Mutating a minibinder against LsrG

Target, the autoinducer 2-degrading protein LsrG from Alphaproteobacteria: MFVVTVEVVLKEDVIEELRSAFLAMDKASAEEAGCIKYVSSADVHDPRIIRIYEEWESMDALTLHFKTPHMTEFQKVFASVEASSMQAKVYEISRELPFPN

Starting design, a 64-residue minibinder: DEEHPELSPFDMWFIEMAVIILREYRETGEKETYEELYELVLEKFAGDPDLKEYFKELLDEFLQ

This is the structural model for those sequences.
Amino acid sequence: MFVVTVEVVLKEDVIEELRSAFLAMDKASAEEAGCIKYVSSADVHDPRIIRIYEEWESMDALTLHFKTPHMTEFQKVFASVEASSMQAKVYEISRELPFPN
Amino acid sequence: DEEHPELSPFDMWFIEMAVIILREYRETGEKETYEELYELVLEKFAGDPDLKEYFKELLDEFLQ
Repeated sequence: MFVVTVEVVLKEDVIEELRSAFLAMDKASAEEAGCIKYVSSADVHDPRIIRIYEEWESMDALTLHFKTPHMTEFQKVFASVEASSMQAKVYEISRELPFPN
Repeated sequence: DEEHPELSPFDMWFIEMAVIILREYRETGEKETYEELYELVLEKFAGDPDLKEYFKELLDEFLQ
């Protein structure tokens, strides 16, 4: 299992203009085979920062994610609204500790 | 990346993620999936020699 964290920093506070695009990307990505979780969240202190939290069953599932039509549509969003940075980390998970209850 | 201020952050991120995945495929010996992803990246950025150069340089550095 792999966890991917993405941090997107926009040049301007325009998250309201991008909300539907992120919702569409999240929904389509969550429906992919091998996607366990895909969630975008706004930073509570800086409205230019959006974080995407992803869980994938395999590296192959993540590879297929980059081939999807919704990835291509998501790219178009950044043609009209500039990000100042987009950075990620990839973690391979050895085990998940159970939460009681 | 601050080293490439003229390149789109989205395109750099796409390439960076692809390079991570390519390294993992090399480490696991998954040659067919490696070749498929490598060619996908080249095709996606076929019209952008600066992004293709970024990809090849980053991949070479990361595979050492």

The site spans target strands carrying Val4, Val6, Met86 and Val90 and a helical stretch from Met59 to Phe78. The binder lays its first helix across both, while its second helix reaches target Thr63, Lys67 and Gln75. Every structure and outcome here is computed, and no binding has been measured. Mutations always refer to the binder, and each variant is built on and compared with the working design, the best so far, which begins as the starting sequence.

The first variant is Phe10Met + Phe14Ile. Phe10 sits against target Phe74, Gln75, Phe78 and Met86, and Phe14 against target Phe66. Under this pair, predicted affinity moves sharply downward. Met10 keeps the same neighbors, and Ile14 adds target Met71 and Gln75. Flat rings may fill this aromatic surface better than aliphatic chains, though the two losses cannot be separated.

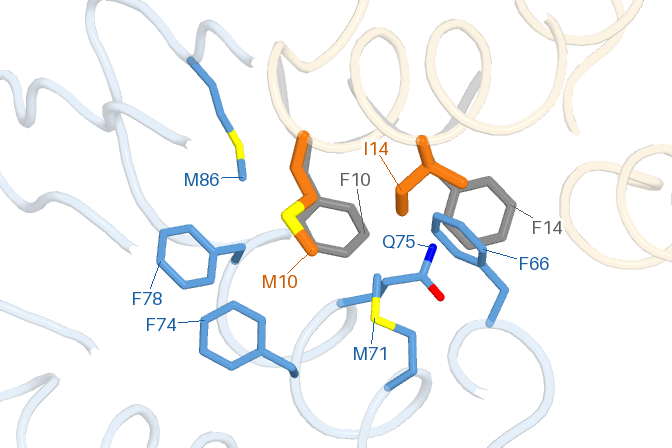
Phe10Met + Phe14Ile near target Phe66, Phe74 and Phe78, with old side chains gray, new ones orange and target residues blue. Here and below, any dashes link polar atoms that lie close in one sampled model; a bond that most other predictions lack is treated as absent in the text.

Glu24Arg + Glu36Val changes a first-helix residue lying on target Met59 and a second-helix residue salt-bridged to target Lys67. The pair is predicted to be strongly affinity-reducing. Arg24 keeps Met59 and forms a salt bridge with target Glu92, while Val36 has no steady partner. Trading one bridge for another does not readily explain so large a drop.

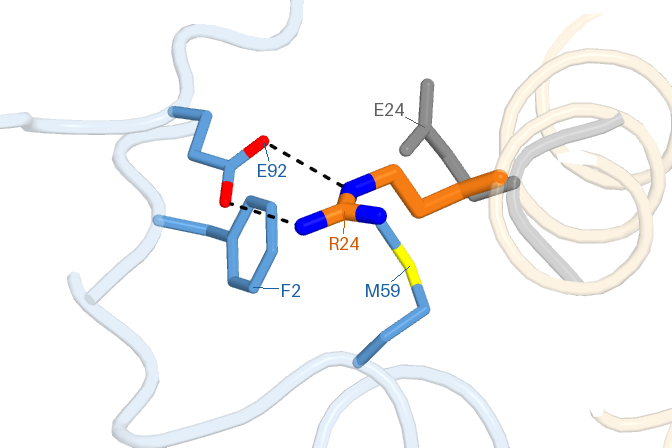
Glu24Arg with target Phe2, Met59 and Glu92.

In Pro9Phe + Phe14Met, the proline starts against target Ala83 and Ser85, and the phenylalanine against target Phe66. With these mutations, the modelled hold on the target loosens greatly. Phe9 keeps only Ala83, and Met14 adds target Met71 and Gln75, but binder Trp13 and Ile21 both lose Phe66. The helix may be sitting less well along its length.

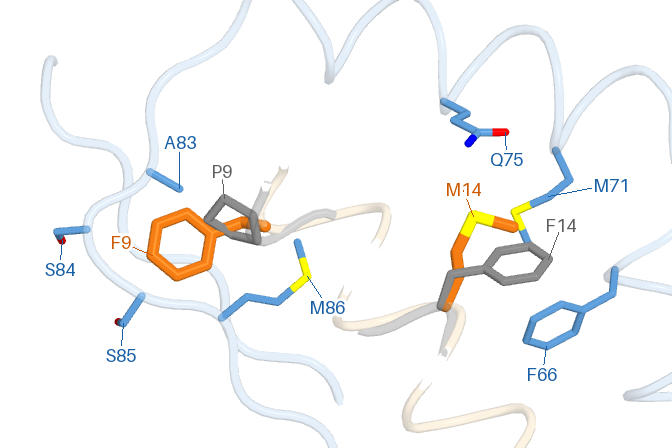
Pro9Phe + Phe14Met with target Phe66, Met71, Ala83 and Ser85.

Ile20Val + Leu40Gln alters the first helix where it meets target Val90 and the second where it meets target Lys67. Predicted affinity hardly moves, and the working design stays. Both new residues keep those partners, suggesting that position 20 can spare a carbon and position 40 can accept a polar tip.

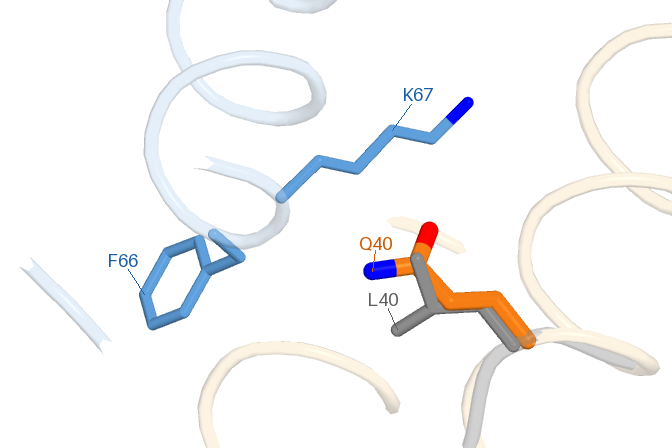
Leu40Gln with target Phe66 and Lys67.

Phe10Met + Met17Asp replaces the ring beside target Phe74 and Phe78 and the methionine touching target Val4, Phe66 and Val90. The computed effect is strongly affinity-reducing. No reliable bound arrangement emerges, so new contacts are unknown. Burying an aspartate among nonpolar residues is a likely cost, on top of any from Met10.

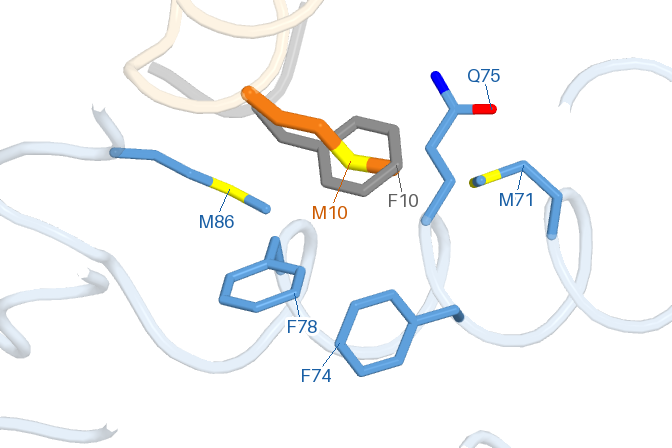
Phe10Met, laid onto the earlier design's pose, with target Phe74, Phe78 and Met86.

Ile21Lys + Glu36Ala changes the isoleucine nestled among target Met59, Leu62 and Phe66, along with the salt-bridge partner of target Lys67. The predicted hold becomes much looser, and the binder's placement is uncertain. Lysine would bring charge into a greasy patch, although the missing glutamate could also contribute.

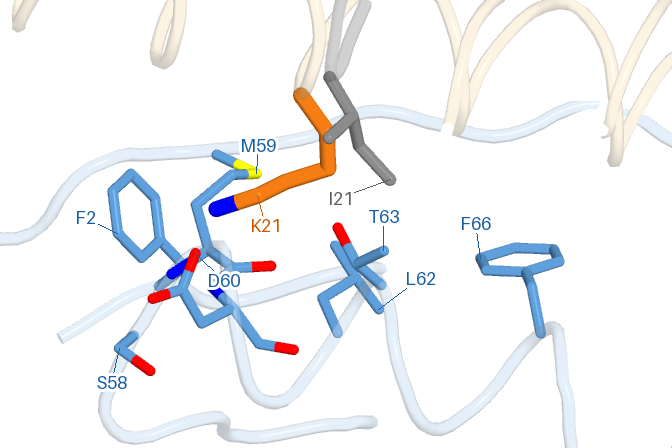
Ile21Lys, laid onto the earlier design's pose, with target Met59, Leu62 and Phe66.

Next is Trp13Ile + Ile21Leu. Trp13 spans target Val6, Phe66, Met71 and Met86, and Ile21 occupies the patch around target Leu62. Under these mutations, computed affinity moves downward. Ile13 reaches only target Met86 and Ala88, whereas Leu21 keeps the old contacts and adds target Thr63. The likelier cause is losing the broad indole that bridges the target's strands and helices.

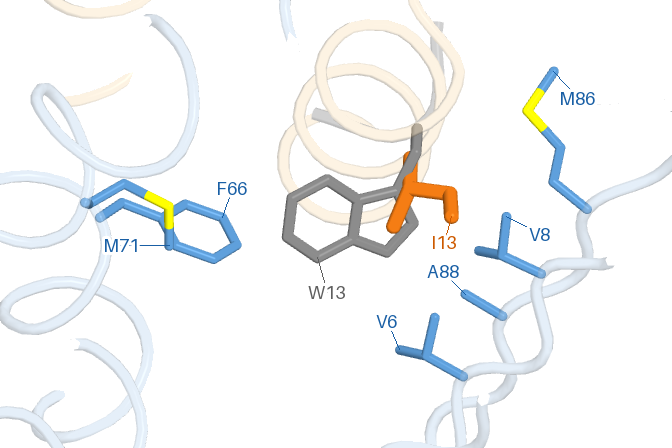
Trp13Ile with target Val6, Phe66, Met71, Met86 and Ala88.

Ile20Thr alone changes the residue resting on target Val90. It is predicted to be about affinity-neutral and is not kept. Threonine still touches Val90. As with valine earlier, a smaller branched side chain seems sufficient, even with a hydroxyl.

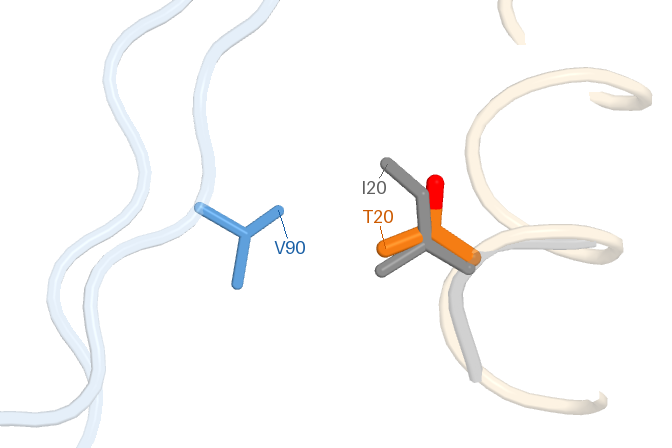
Ile20Thr with target Val90.

Leu40Phe changes the second-helix residue lying against target Lys67. With this mutation, the modelled hold tightens, and the variant becomes the working design. Phe40 stays on Lys67, and binder Phe14 gains target Met71. The ring probably offers the lysine's long hydrocarbon stem a broader surface, and may help settle the neighboring helix.

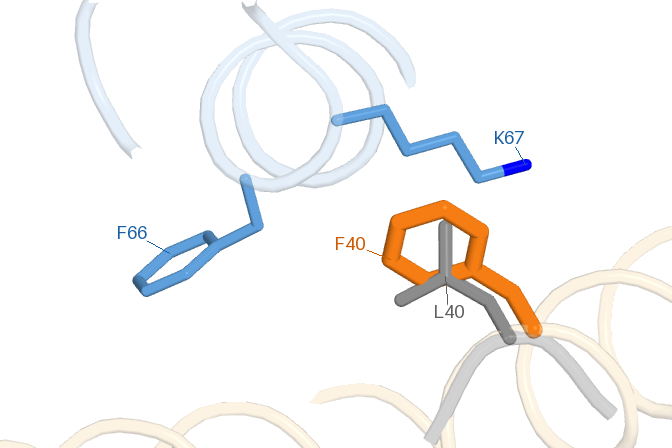
Leu40Phe with target Phe66 and Lys67.

Met17Leu, made with Phe40 in place, replaces the side chain touching target Val4, Phe66 and Val90. Predicted affinity moves downward. Leu17 keeps Phe66 and picks up target Ala88 but loses both valines, and binder Trp13 comes off Phe66. Leucine is hydrophobic too, but its shorter, branched shape apparently cannot reach as far toward the strands.

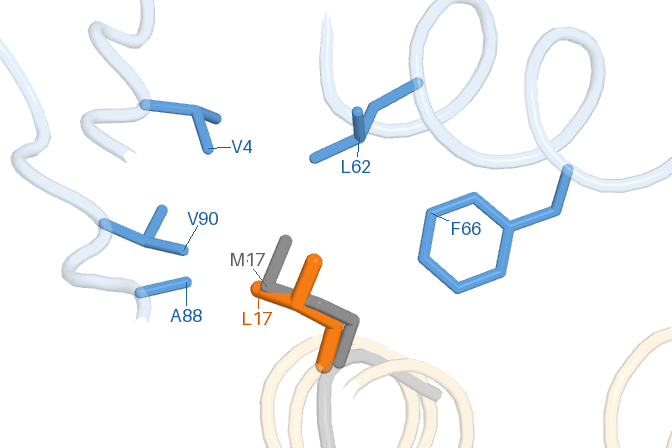
Met17Leu with target Val4, Phe66, Ala88 and Val90.

Glu16Arg reverses the charge of a first-helix residue that only grazes target Met86. The prediction is roughly affinity-neutral, so Glu16 stays. Arg16 just brushes target Met86 and Gln87, and is probably too peripheral for its charge to matter.

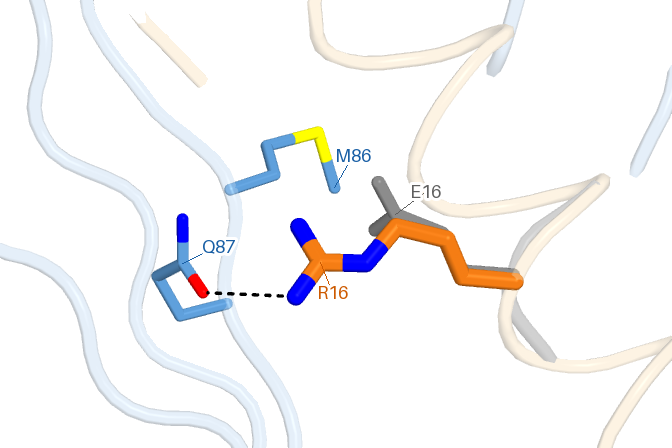
Glu16Arg with target Met86 and Gln87.

Phe10His + Leu37Lys alters the ring beside target Phe74 and Phe78 and the second-helix leucine on target Thr63. The computed hold loosens greatly, with no dependable docked structure. Both mutations make a nonpolar contact more polar, and either could be costly.

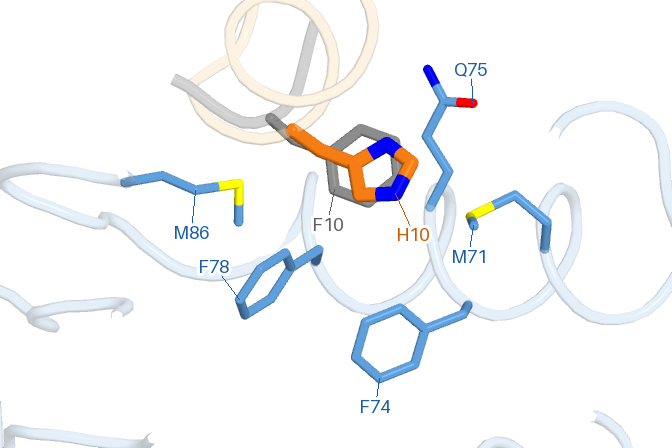
Phe10His with target Phe74, Gln75, Phe78 and Met86.

Phe10His is then tested alone, at the same contact with target Phe74, Gln75, Phe78 and Met86. Predicted affinity moves downward, though less than for the pair. His10 keeps these neighbors, while binder Ile21 loses target Phe66. A smaller, polar ring seems a poorer match for this pocket, and the comparison suggests that Lys37 added its own penalty.

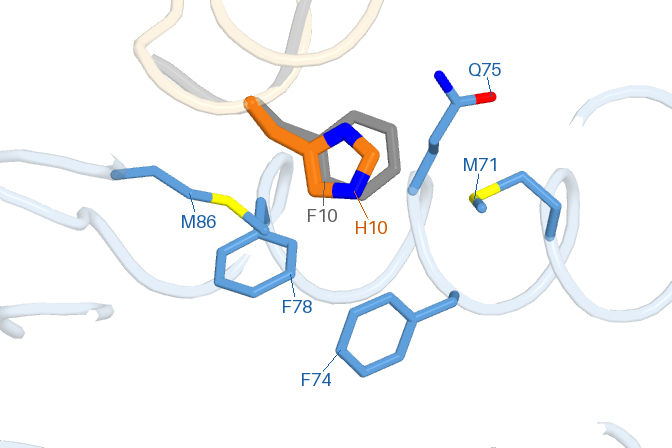
Phe10His as a single mutation, with target Phe74, Phe78 and Met86.

In Glu24Asp + Leu37Phe, the glutamate lies on target Met59 near the like-charged target Glu92, and the leucine on target Thr63. The pair is predicted to be affinity-reducing. Asp24 keeps Met59 and is no longer close to Glu92, and Phe37 adds target Phe66, but binder Phe14 loses target Met71. The contacts look largely favorable and do not clearly account for the decline.

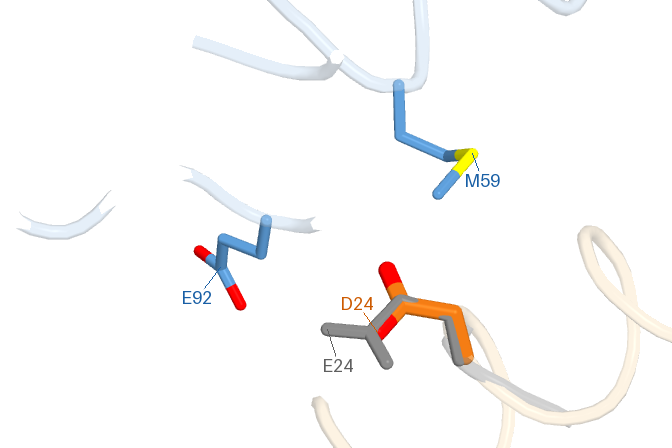
Glu24Asp with target Met59 and Glu92.

Phe14His + Tyr25Leu changes two first-helix rings. Phe14 touches target Phe66 and Met71, while Tyr25 lies on target Met59 and hydrogen-bonds to its backbone and to target Asp60 and Thr63. With this pair, the predicted hold loosens greatly. His14 keeps only Phe66, and Leu25 merely skims Thr63. Leucine cannot replace the tyrosine's hydrogen bonds, a plausible cost alongside the reduced packing at position 14.

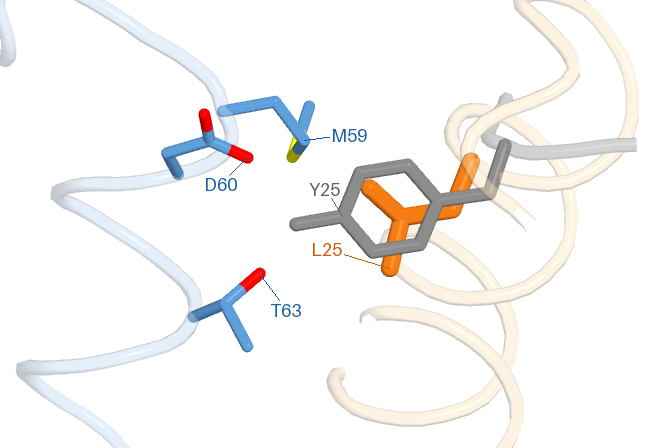
Tyr25Leu with target Met59, Asp60 and Thr63.

Phe10Tyr + Ile21Arg replaces the residues facing target Phe74 and Phe78 at one end of the site and target Met59 and Leu62 at the other. Computed affinity moves sharply downward, and the binder cannot be placed with confidence. Arginine, like lysine before it, would put charge into the nonpolar patch at position 21. The effect of the tyrosine hydroxyl is unresolved.

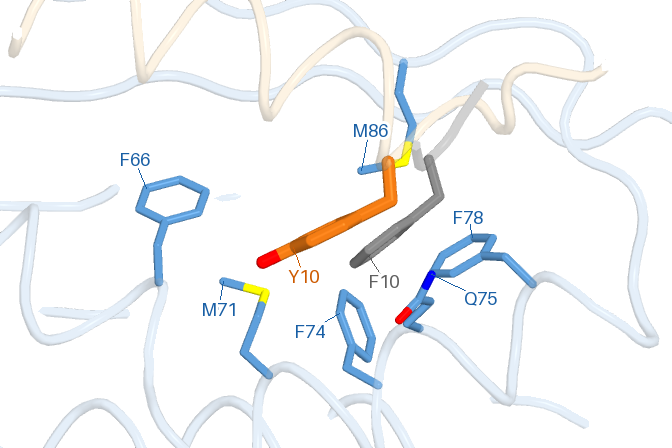
Phe10Tyr, laid onto the earlier design's pose, with target Phe74, Phe78 and Met86.

Glu24Tyr + Glu30Arg changes two acids. Glu24 rests on target Met59 near target Glu92, and Glu30, in the loop between the binder's helices, lies near target Asp60. The pair is predicted to be affinity-enhancing, and both mutations join Phe40 in the working design. Tyr24 packs against target Phe2 and Met59 and hydrogen-bonds to Glu92, while Arg30 forms a salt bridge with Asp60. Each appears to turn repulsion into attraction, but neither is tested alone.

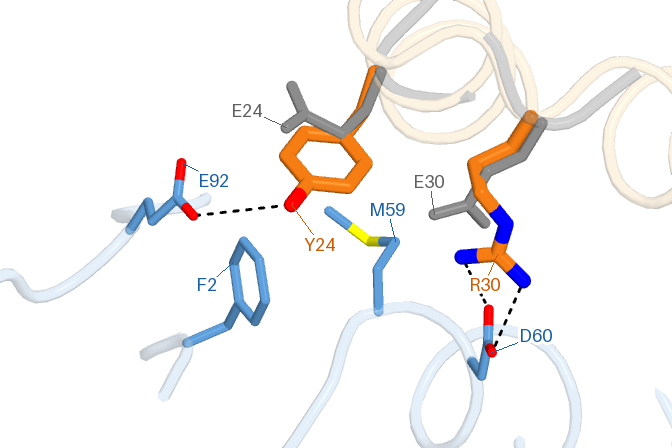
Glu24Tyr + Glu30Arg with target Phe2, Met59, Asp60 and Glu92.

Met17Leu returns in this new background, where the methionine still touches target Val4, Phe66 and Val90. The modelled hold loosens. Leu17 retains only Phe66, and binder Trp13 again loses that ring, now touching target Gln87. The repeat supports the idea that methionine's reach matters.

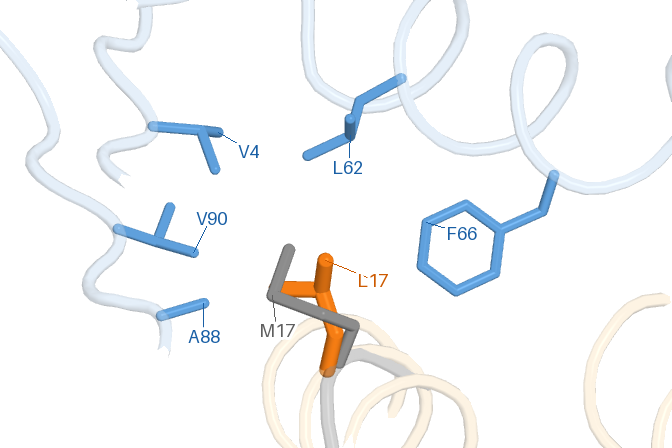
Met17Leu in the updated design, with target Val4, Phe66 and Val90.

Met17Leu + Lys44Phe combines that change at the Val4 and Val90 contact with one at a second-helix lysine, which by now only brushes target Thr72 and Gln75. Predicted affinity moves downward. Phe44 packs against Gln75, but Leu17 again misses both target valines. The added ring does not appear to make up for that loss.

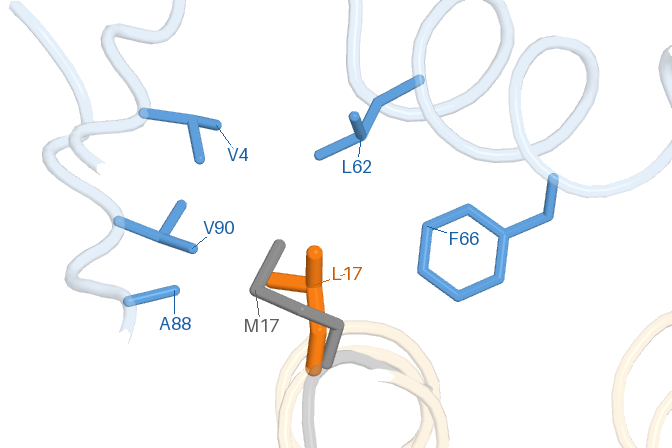
Met17Leu, from the paired variant, with target Val4, Phe66 and Val90.

The best design overall carries Glu24Tyr + Glu30Arg + Leu40Phe. It is predicted to bind better than the start, with a confidently modelled interface.

Final sequence: DEEHPELSPFDMWFIEMAVIILRYYRETGRKETYEELYEFVLEKFAGDPDLKEYFKELLDEFLQ

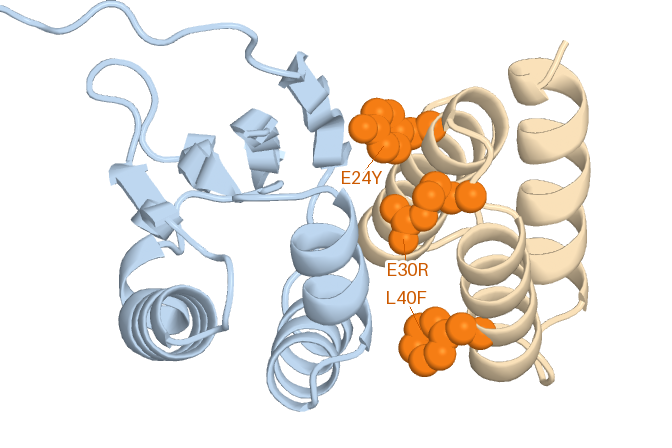
The whole final complex, with the target pale blue, the binder pale orange and side chains that differ from the start as orange spheres.

For this target, the predictions favor a hydrophobic first-helix face with well-matched shapes: Phe10 against target Phe74 and Phe78, Trp13 and Phe14 around target Phe66 and Met71, a long, flexible Met17 reaching target Val4 and Val90, and nonpolar Ile21 beside target Leu62. The evidence is most direct at binder positions 10 and 17, where single mutations were tested. At the acidic end of the site, they favor keeping Tyr25 for its hydrogen bonds and pairing Tyr24 with Arg30 to meet target Glu92 and Asp60. On the second helix, they favor Leu37 on target Thr63 and an aromatic ring at position 40 against target Lys67. Binder positions 16 and 20 tolerate the changes tried. The predictions argue against charge at binder positions 17, 21 and 37, against giving up the core aromatic rings, and against leucine at 17, which is hydrophobic but seems to lack the reach.